# Side-chain variants of a minibinder against a flavin reductase

## Sequences and site

Target, flavin reductase from Gluconacetobacter azotocaptans: MISGDLFRRGMSRLAGAVCLITTSDAGGYHGFTASSVCSVTDDPPTLLVCMNRNVRSRETLLASKVVGVNVLAGHQHELANAFASASMTMEQRFAGGGWQPGATGAPLLAGAAVSFDCRLSESAEVGTHSVLFCEIMQVAFGAVDETLLWLDRNYHRLPLRRVQI

Starting minibinder, 83 residues: MPLYRFDPDALAERGEVLDERDDYTTYAVEVPDRARDERRLVHVAVDPDGVALMLAYPDPAHGADTSGLTADELAALVEDALA

Co-folded model of the target and the binder:
Amino acid sequence: MISGDLFRRGMSRLAGAVCLITTSDAGGYHGFTASSVCSVTDDPPTLLVCMNRNVRSRETLLASKVVGVNVLAGHQHELANAFASASMTMEQRFAGGGWQPGATGAPLLAGAAVSFDCRLSESAEVGTHSVLFCEIMQVAFGAVDETLLWLDRNYHRLPLRRVQI
Amino acid sequence: MPLYRFDPDALAERGEVLDERDDYTTYAVEVPDRARDERRLVHVAVDPDGVALMLAYPDPAHGADTSGLTADELAALVEDALA
């Protein structure tokens, strides 16, 4: 069994697309930043998200069962930080972007590289995290040139298409 | 949110500039993470007077807001690192 330090050092080399994971209830919008998002299957269309049990949005997400997965454009690092901020309220987090509800009611980010409008189909508890299996109901694409990545514990911008010379 | 203030000269000397805007600058400040026996980066956005607009402890690979620290605890870690 490897140490937690070795695990974290190893995972820091695994690049991930930075996403805002969002949900809603009668009290308003909730969300947090994550790059622990993965395609699962296309039948039915399903992605997963690994959510830390200590995120403020956990109870709302599990109760509402609606999940927005908003893949950030390369310049949206301020939103990524806002949704990882200890000092910002949910109102402050959502003030920085343009938000529209999807068909499920989940908040979808205008100008994201892509937004997935999902329903939570099931979840599993693994140590400190919940693995959320999310069935994709709708997809919205933004007109963007870059995505935002998390690699080596830093933000990076990655072009969506190769520059032709 | 309580107002957090950091010395602008200490931020410029000890922090790494991540982004500069007309009305604020975002710094990365290295702090200890004693629970994990490692050092990590706090992102601090401040106005020209050093008043913090945002304190973030990004850990998106682990789906976390803050690694369990409050804003007061993060601010104290930043102050210690800038001292």

In the starting model, the binder's fourth strand ran along target residues S85 to S87. The long binder loop that followed crossed target T33 to S35 and W150 and reached toward H129, N52 and R93. Other binder side chains met target H77, E78 and N81 on a helix, as well as R8 and R153.

All structures and all changes in binding were computed, and none was checked by experiment. Each variant was compared with the parent sequence, meaning the best design up to that point.

## The fourth strand and the long loop

The first swap was L55->V, in the binder's fourth strand, where the leucine's backbone hydrogen-bonded to target S85, A86 and S87. The change was predicted to decrease the binder's affinity for the target. The variant could not be placed reliably, so its contacts were unknown. Valine has the same backbone groups as leucine, which suggests that side-chain shape mattered to how this strand sat. The leucine was kept.

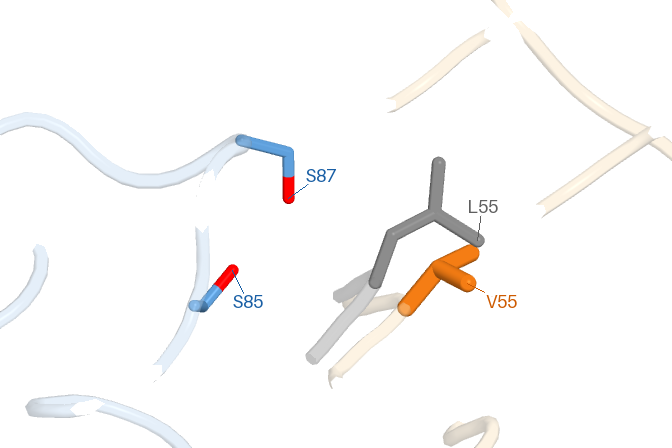
L55->V beside target S85 and S87, with the old side chain in gray, the new one in orange and target residues in blue. These views use one predicted model apiece and draw its polar contacts as dashes; some don't hold up in repeat predictions, and the text doesn't count them.

The swap S67->H replaced a binder loop serine that had no consistent contact with the target. The variant was computed to bind about as well as the parent sequence. The histidine only grazed target N54, probably leaving the position too exposed to matter much. The swap was not adopted.

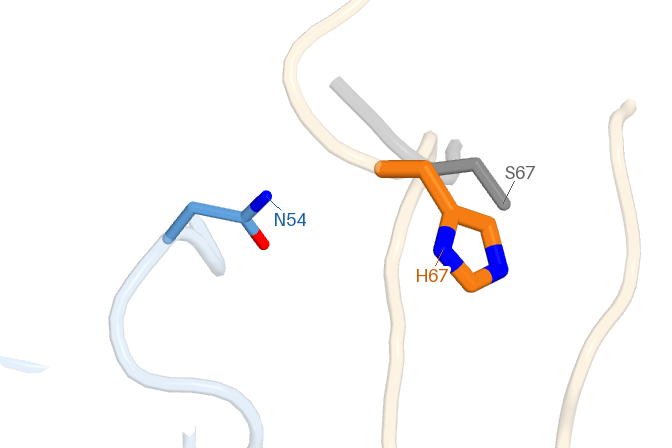
S67->H beside target N54.

The next variant combined G63->Y and D65->K in the long loop. Binder G63 had made a backbone-to-backbone hydrogen bond with target N52. Binder D65 had rested against target V55, hydrogen-bonded to the backbone of R56 and formed salt bridges with R56 and R93. When the pair was modeled, the complex was greatly destabilized. No dependable binding pose emerged. A lysine facing arginines would turn attraction into repulsion, and tyrosine might not fit a turn made by glycine, but the two effects could not be separated. Both swaps were discarded.

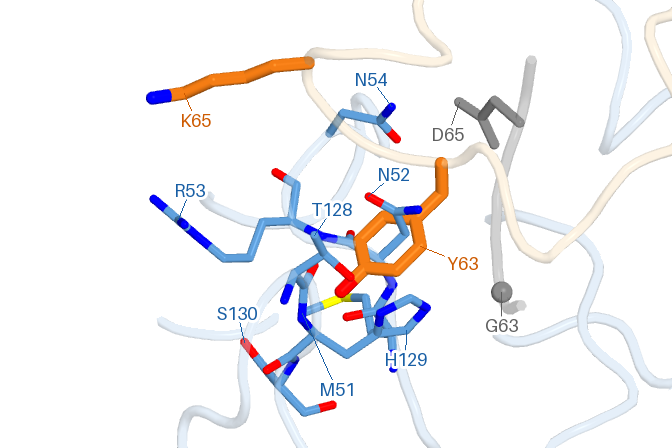
G63->Y and D65->K laid onto the earlier design's pose, with target M51 to N54 and T128 to S130.

## The charged rim

The swap E38->L, in the binder's third strand, removed a glutamate that formed salt bridges with target R8 and R153 while lying near the like-charged D5. In terms of predicted binding, it was a step backward from the parent sequence. The model left the variant's position uncertain. Leucine cannot pair with arginine, and losing those attractions probably outweighed any relief from target D5. The glutamate stayed.

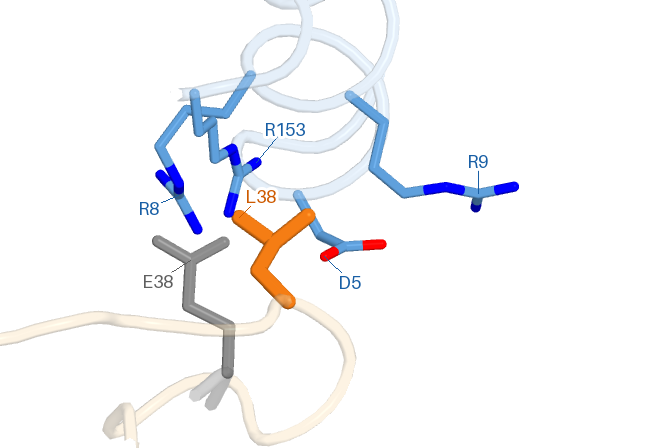
E38->L laid onto the earlier design's pose, with target D5, R8, R9 and R153.

In the binder's first strand, D19->A replaced an aspartate that hydrogen-bonded to target H77 but sat close to the negative charge of E78. This change increased the binder's predicted affinity. The alanine made only faint contact with H77. In this background, removing the repulsion may have been worth more than the hydrogen bond. The variant became the parent sequence.

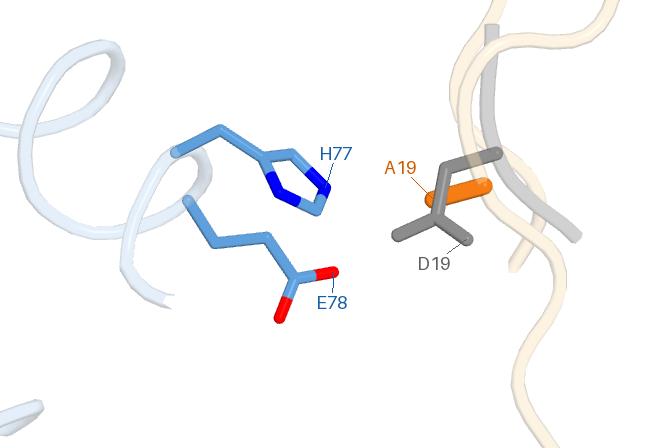
D19->A beside target H77 and E78.

## Around target S87

The swaps L55->F and A64->S were made together. Binder L55 had its backbone bonded to target S85 through S87, and binder A64, in the long loop, had brushed target T33, N52 and V55. The variant was expected to bind more loosely than the parent sequence.

The phenylalanine kept the bonds to S85 and S87 and lay against S87, but the backbone pairing with A86 was gone, and binder A71 lost its own packing on S87. The new serine packed against target N52, and binder D65 against R93. The ring may have crowded the S87 region, although the serine's share in the result was unknown. Neither swap was carried forward.

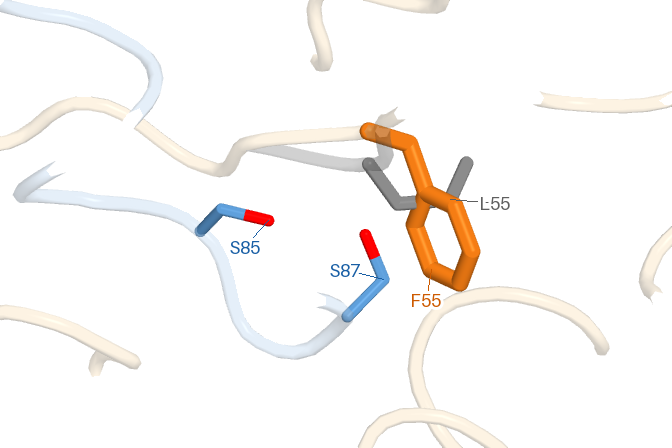
L55->F beside target S85 and S87.

At the binder's N terminus, M1->Q replaced a methionine that, in this parent sequence, just reached target Q92. In the model, the stability of the complex was essentially unaffected. The glutamine lightly touched target S87 and T89. Elsewhere, binder R36 lost a backbone hydrogen bond with target R8, and binder E38 lost its salt bridge to the same arginine, with no evident net cost. One marginal terminal contact had apparently been traded for another, and methionine was retained.

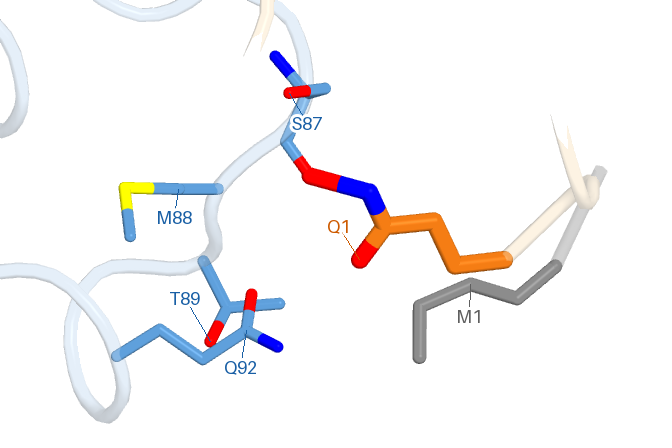
M1->Q beside target S87, M88, T89 and Q92.

L55->F was then paired with S67->H, altering the leucine bonded along target S85 to S87 and the serine that lacked a regular partner. For predicted binding, the pair was a setback relative to the parent sequence.

This time the phenylalanine preserved the backbone bonds, including the one to A86. It again lay against target S87, and binder A71 again lost that contact. The histidine skimmed target N54, and binder R40 came near the like-charged target R153. Since S67->H alone had been neutral in an earlier background, phenylalanine was the likelier cause. With valine also faring worse, position 55 appeared to prefer the shape of leucine, and the parent sequence stood.

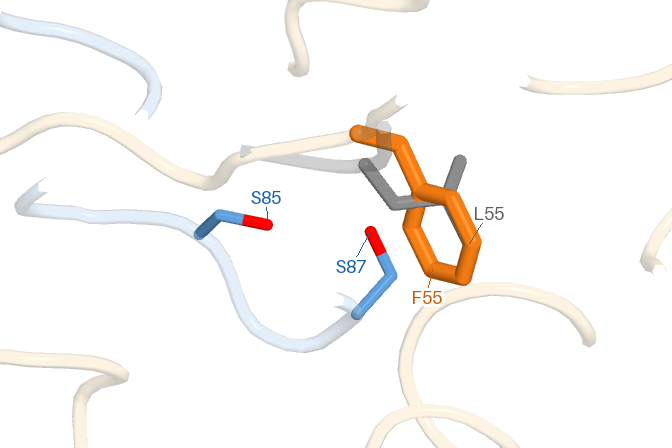
L55->F, from the variant also carrying S67->H, beside target S85 and S87.

## The W150 surface and the neighboring helix

The following variant carried R21->H and P58->M, both in binder loops. R21 had formed a salt bridge with target E78, and P58 had packed against target W150. Together, the changes were predicted to raise the binder's affinity.

The histidine hydrogen-bonded to E78, while the methionine covered target Y155 as well as W150. Binder L41 settled against target W150 and R153, and binder E30 gained a salt bridge with R153. Binder R36 lost its contacts with target R8, including their close approach of like charges. A flexible, nonpolar methionine plausibly suited the aromatic surface, but neither swap was tested alone. Both entered the parent sequence.

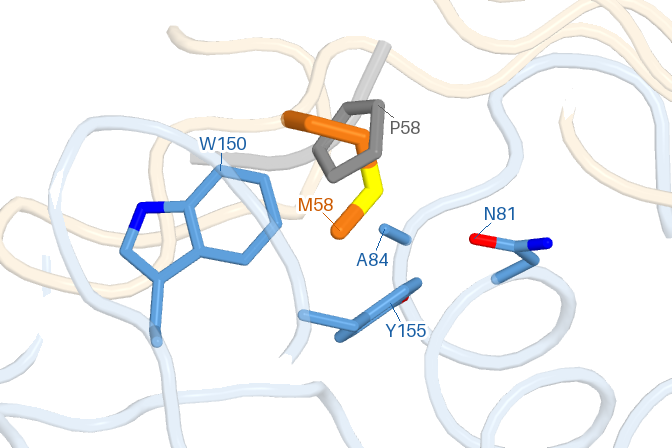
P58->M beside target N81, A84, W150 and Y155.

The swaps R40->Y, in the third strand, and A64->M, in the long loop, replaced binder residues that had only fringe contact with target R153 and T33, respectively. The variant was computed to bind far more loosely than the parent sequence.

The tyrosine remained at the fringe of R153, whereas the new methionine reached in against target T33, A84, W150 and Y155. Binder P60 shifted toward target S12, losing its packing on A34 and W150 and its backbone pairing with S35. The methionine may have competed with the proline for space, though a contribution from the tyrosine could not be excluded. Both were dropped.

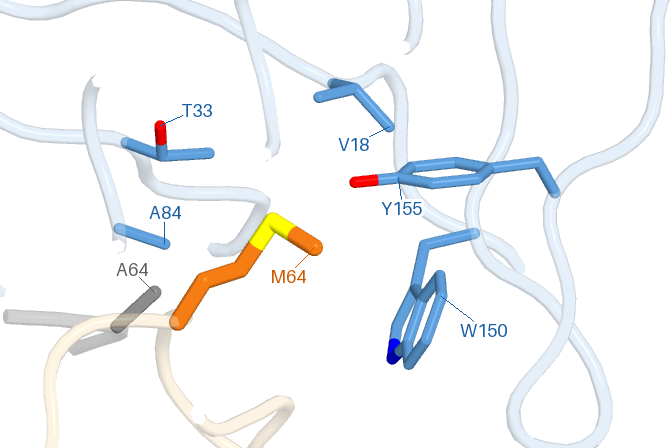
A64->M beside target V18, T33, A84, W150 and Y155.

The swap A19->D restored the binder's original aspartate in place of an alanine that scarcely touched target H77. When it was modeled, the complex was stabilized. The hydrogen bond to H77 returned, as did the nearby like charge of target E78, and binder T66 lost its packing on target A86.

Opposite swaps at this position had therefore each been favored. The intervening changes at binder positions 21 and 58 may have shifted the balance, but the contacts did not show how. The aspartate was carried forward.

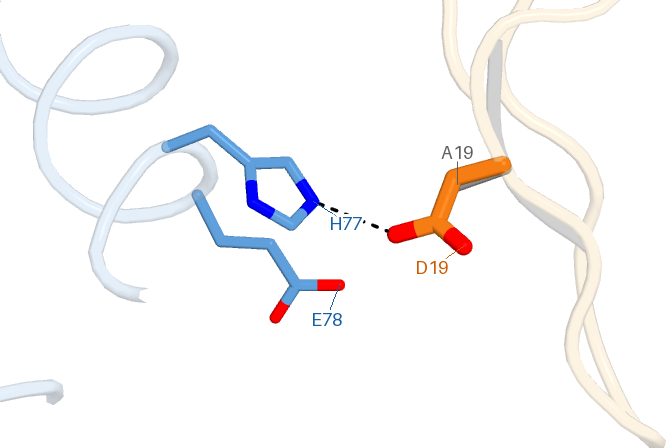
A19->D beside target H77 and E78.

## The N terminus and the long loop

The swap M1->D replaced the binder's terminal methionine, which now rested on target S87. In terms of modeled binding, it lost ground against the parent sequence. The aspartate found no stable partner, although binder A64 gained packing on target T33. Because glutamine had been tolerated earlier, the aspartate's charge or short reach seemed a likelier cause than the loss of methionine itself. The swap was rejected.

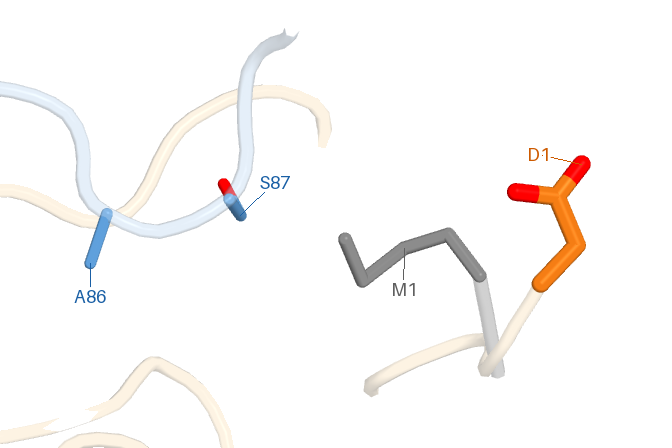
M1->D beside target A86 and S87.

H62->Y and D65->Q were introduced together in the long loop. Binder H62 had packed against target F7 and R8, hydrogen-bonded to R8 and used its backbone to bond to H129. Binder D65 had packed against target F32 and V55, bonded to the backbone of R56 and formed a salt bridge with R93. The double change lowered the binder's predicted affinity.

The binder shifted on the target. The tyrosine lay against target F7 and H129 and paired its backbone with S35. The glutamine packed on target F32, A34 and N52 and hydrogen-bonded to S36, H129 and the backbones of C50 and N52. However, the salt bridge to R93 was gone, and binder P60 lost its packing on A34 and W150 and its backbone pairing with S35. The new bonds apparently did not repay those losses, and neither swap was kept.

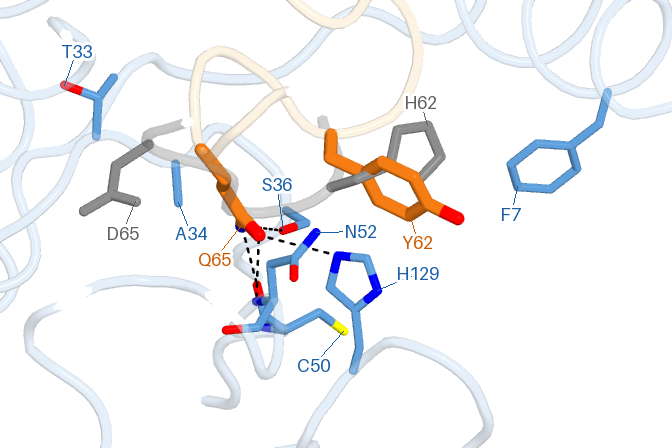
D65->Q and H62->Y beside target F7, T33, A34, S36, C50, N52 and H129.

Another variant combined H62->R with A64->S. The binder's histidine had engaged target F7, R8 and H129, while the alanine had lightly touched target T33 and N52. This variant was predicted to bind more tightly than the parent sequence.

The arginine kept the backbone bond to H129 and packed against that residue, despite lying near the like-charged target R8. The serine only brushed target T33, N52 and V55. Farther away, binder Y57 gained a backbone-to-backbone hydrogen bond with target A84, which may have extended the strand's hold. The local contacts did not clearly explain the gain, and neither swap could be credited alone. Both were adopted.

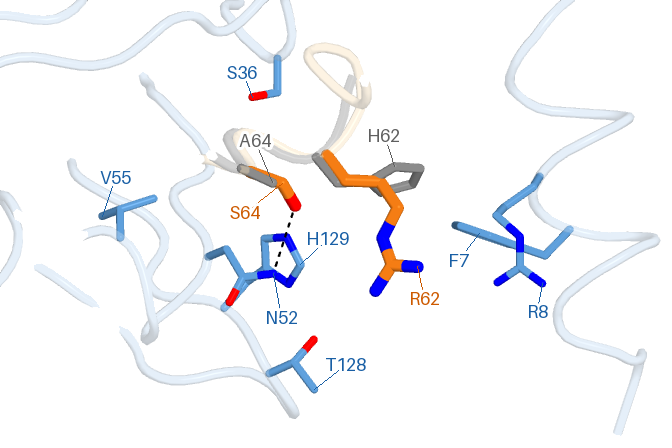
H62->R and A64->S beside target F7, R8, S36, N52, V55, T128 and H129.

The swap P60->W replaced the binder's loop proline, which packed against target A34 and W150 and hydrogen-bonded through its backbone to S35. In the model, the complex was severely destabilized.

The tryptophan spread across target V18, T33, A34, S35, A84, W150 and Y155, but the hydrogen bonds to S35 disappeared. Binder Y57 and M58 lost their contacts with target A84, and binder E30 lost its salt bridge with R153. The large ring probably pried apart a loop that the compact, rigid proline had held in place. Proline was retained.

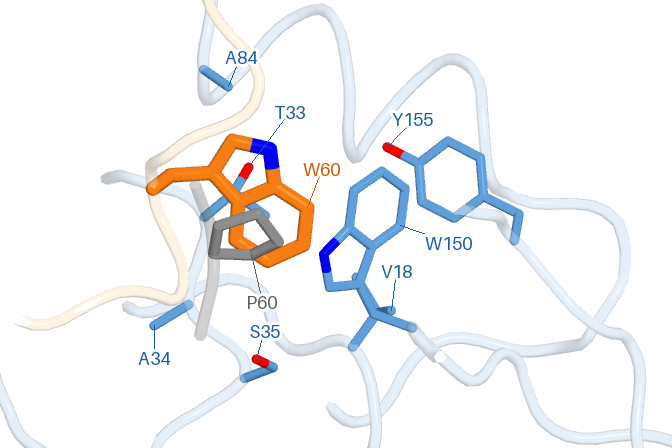
P60->W beside target V18, T33, A34, S35, A84, W150 and Y155.

## The complete interface

The best design overall differed from the start by R21->H, P58->M, H62->R and A64->S. It was predicted to bind far better than the starting minibinder, and its interface was modeled with confidence.

Final sequence: MPLYRFDPDALAERGEVLDEHDDYTTYAVEVPDRARDERRLVHVAVDPDGVALMLAYMDPARGSDTSGLTADELAALVEDALA

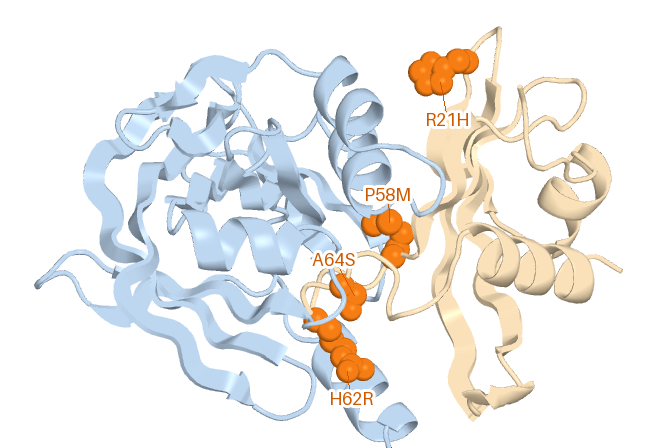
The whole final complex, with the target in pale blue, the binder in pale orange and the side chains that differ from the start as orange spheres.

The predictions favored a binder anchored by backbone hydrogen bonds: binder L55 and Y57 along target A84 to S87, and binder residues 60 to 63 against target S35, S36, H129 and N52. Leucine was preferred at binder position 55 and proline at 60. Glycine at 63 and a small residue at 64 also appeared suitable, although those positions were changed only in paired swaps. The aromatic surface at target W150 and Y155 was covered by binder L41, H43, M58 and P60, most of them nonpolar and moderate in size.

Around this core, the models favored acidic side chains facing the target's arginines, with binder E38 at R8, D65 at R93 and E30 at R153. Binder H21, Y24 and H43 supplied hydrogen bonds to target E78 and N81. The preference at binder position 19 depended on background, and position 67 seemed tolerant.

The predictions argued against removing the negative charge at binder position 38 or 65, placing aspartate at position 1, or putting valine or phenylalanine at 55. The largest predicted losses all involved bulky residues at 60, 63 or 64. Where those variants could be placed, the extra packing came at the expense of the loop's backbone pairing with target S35.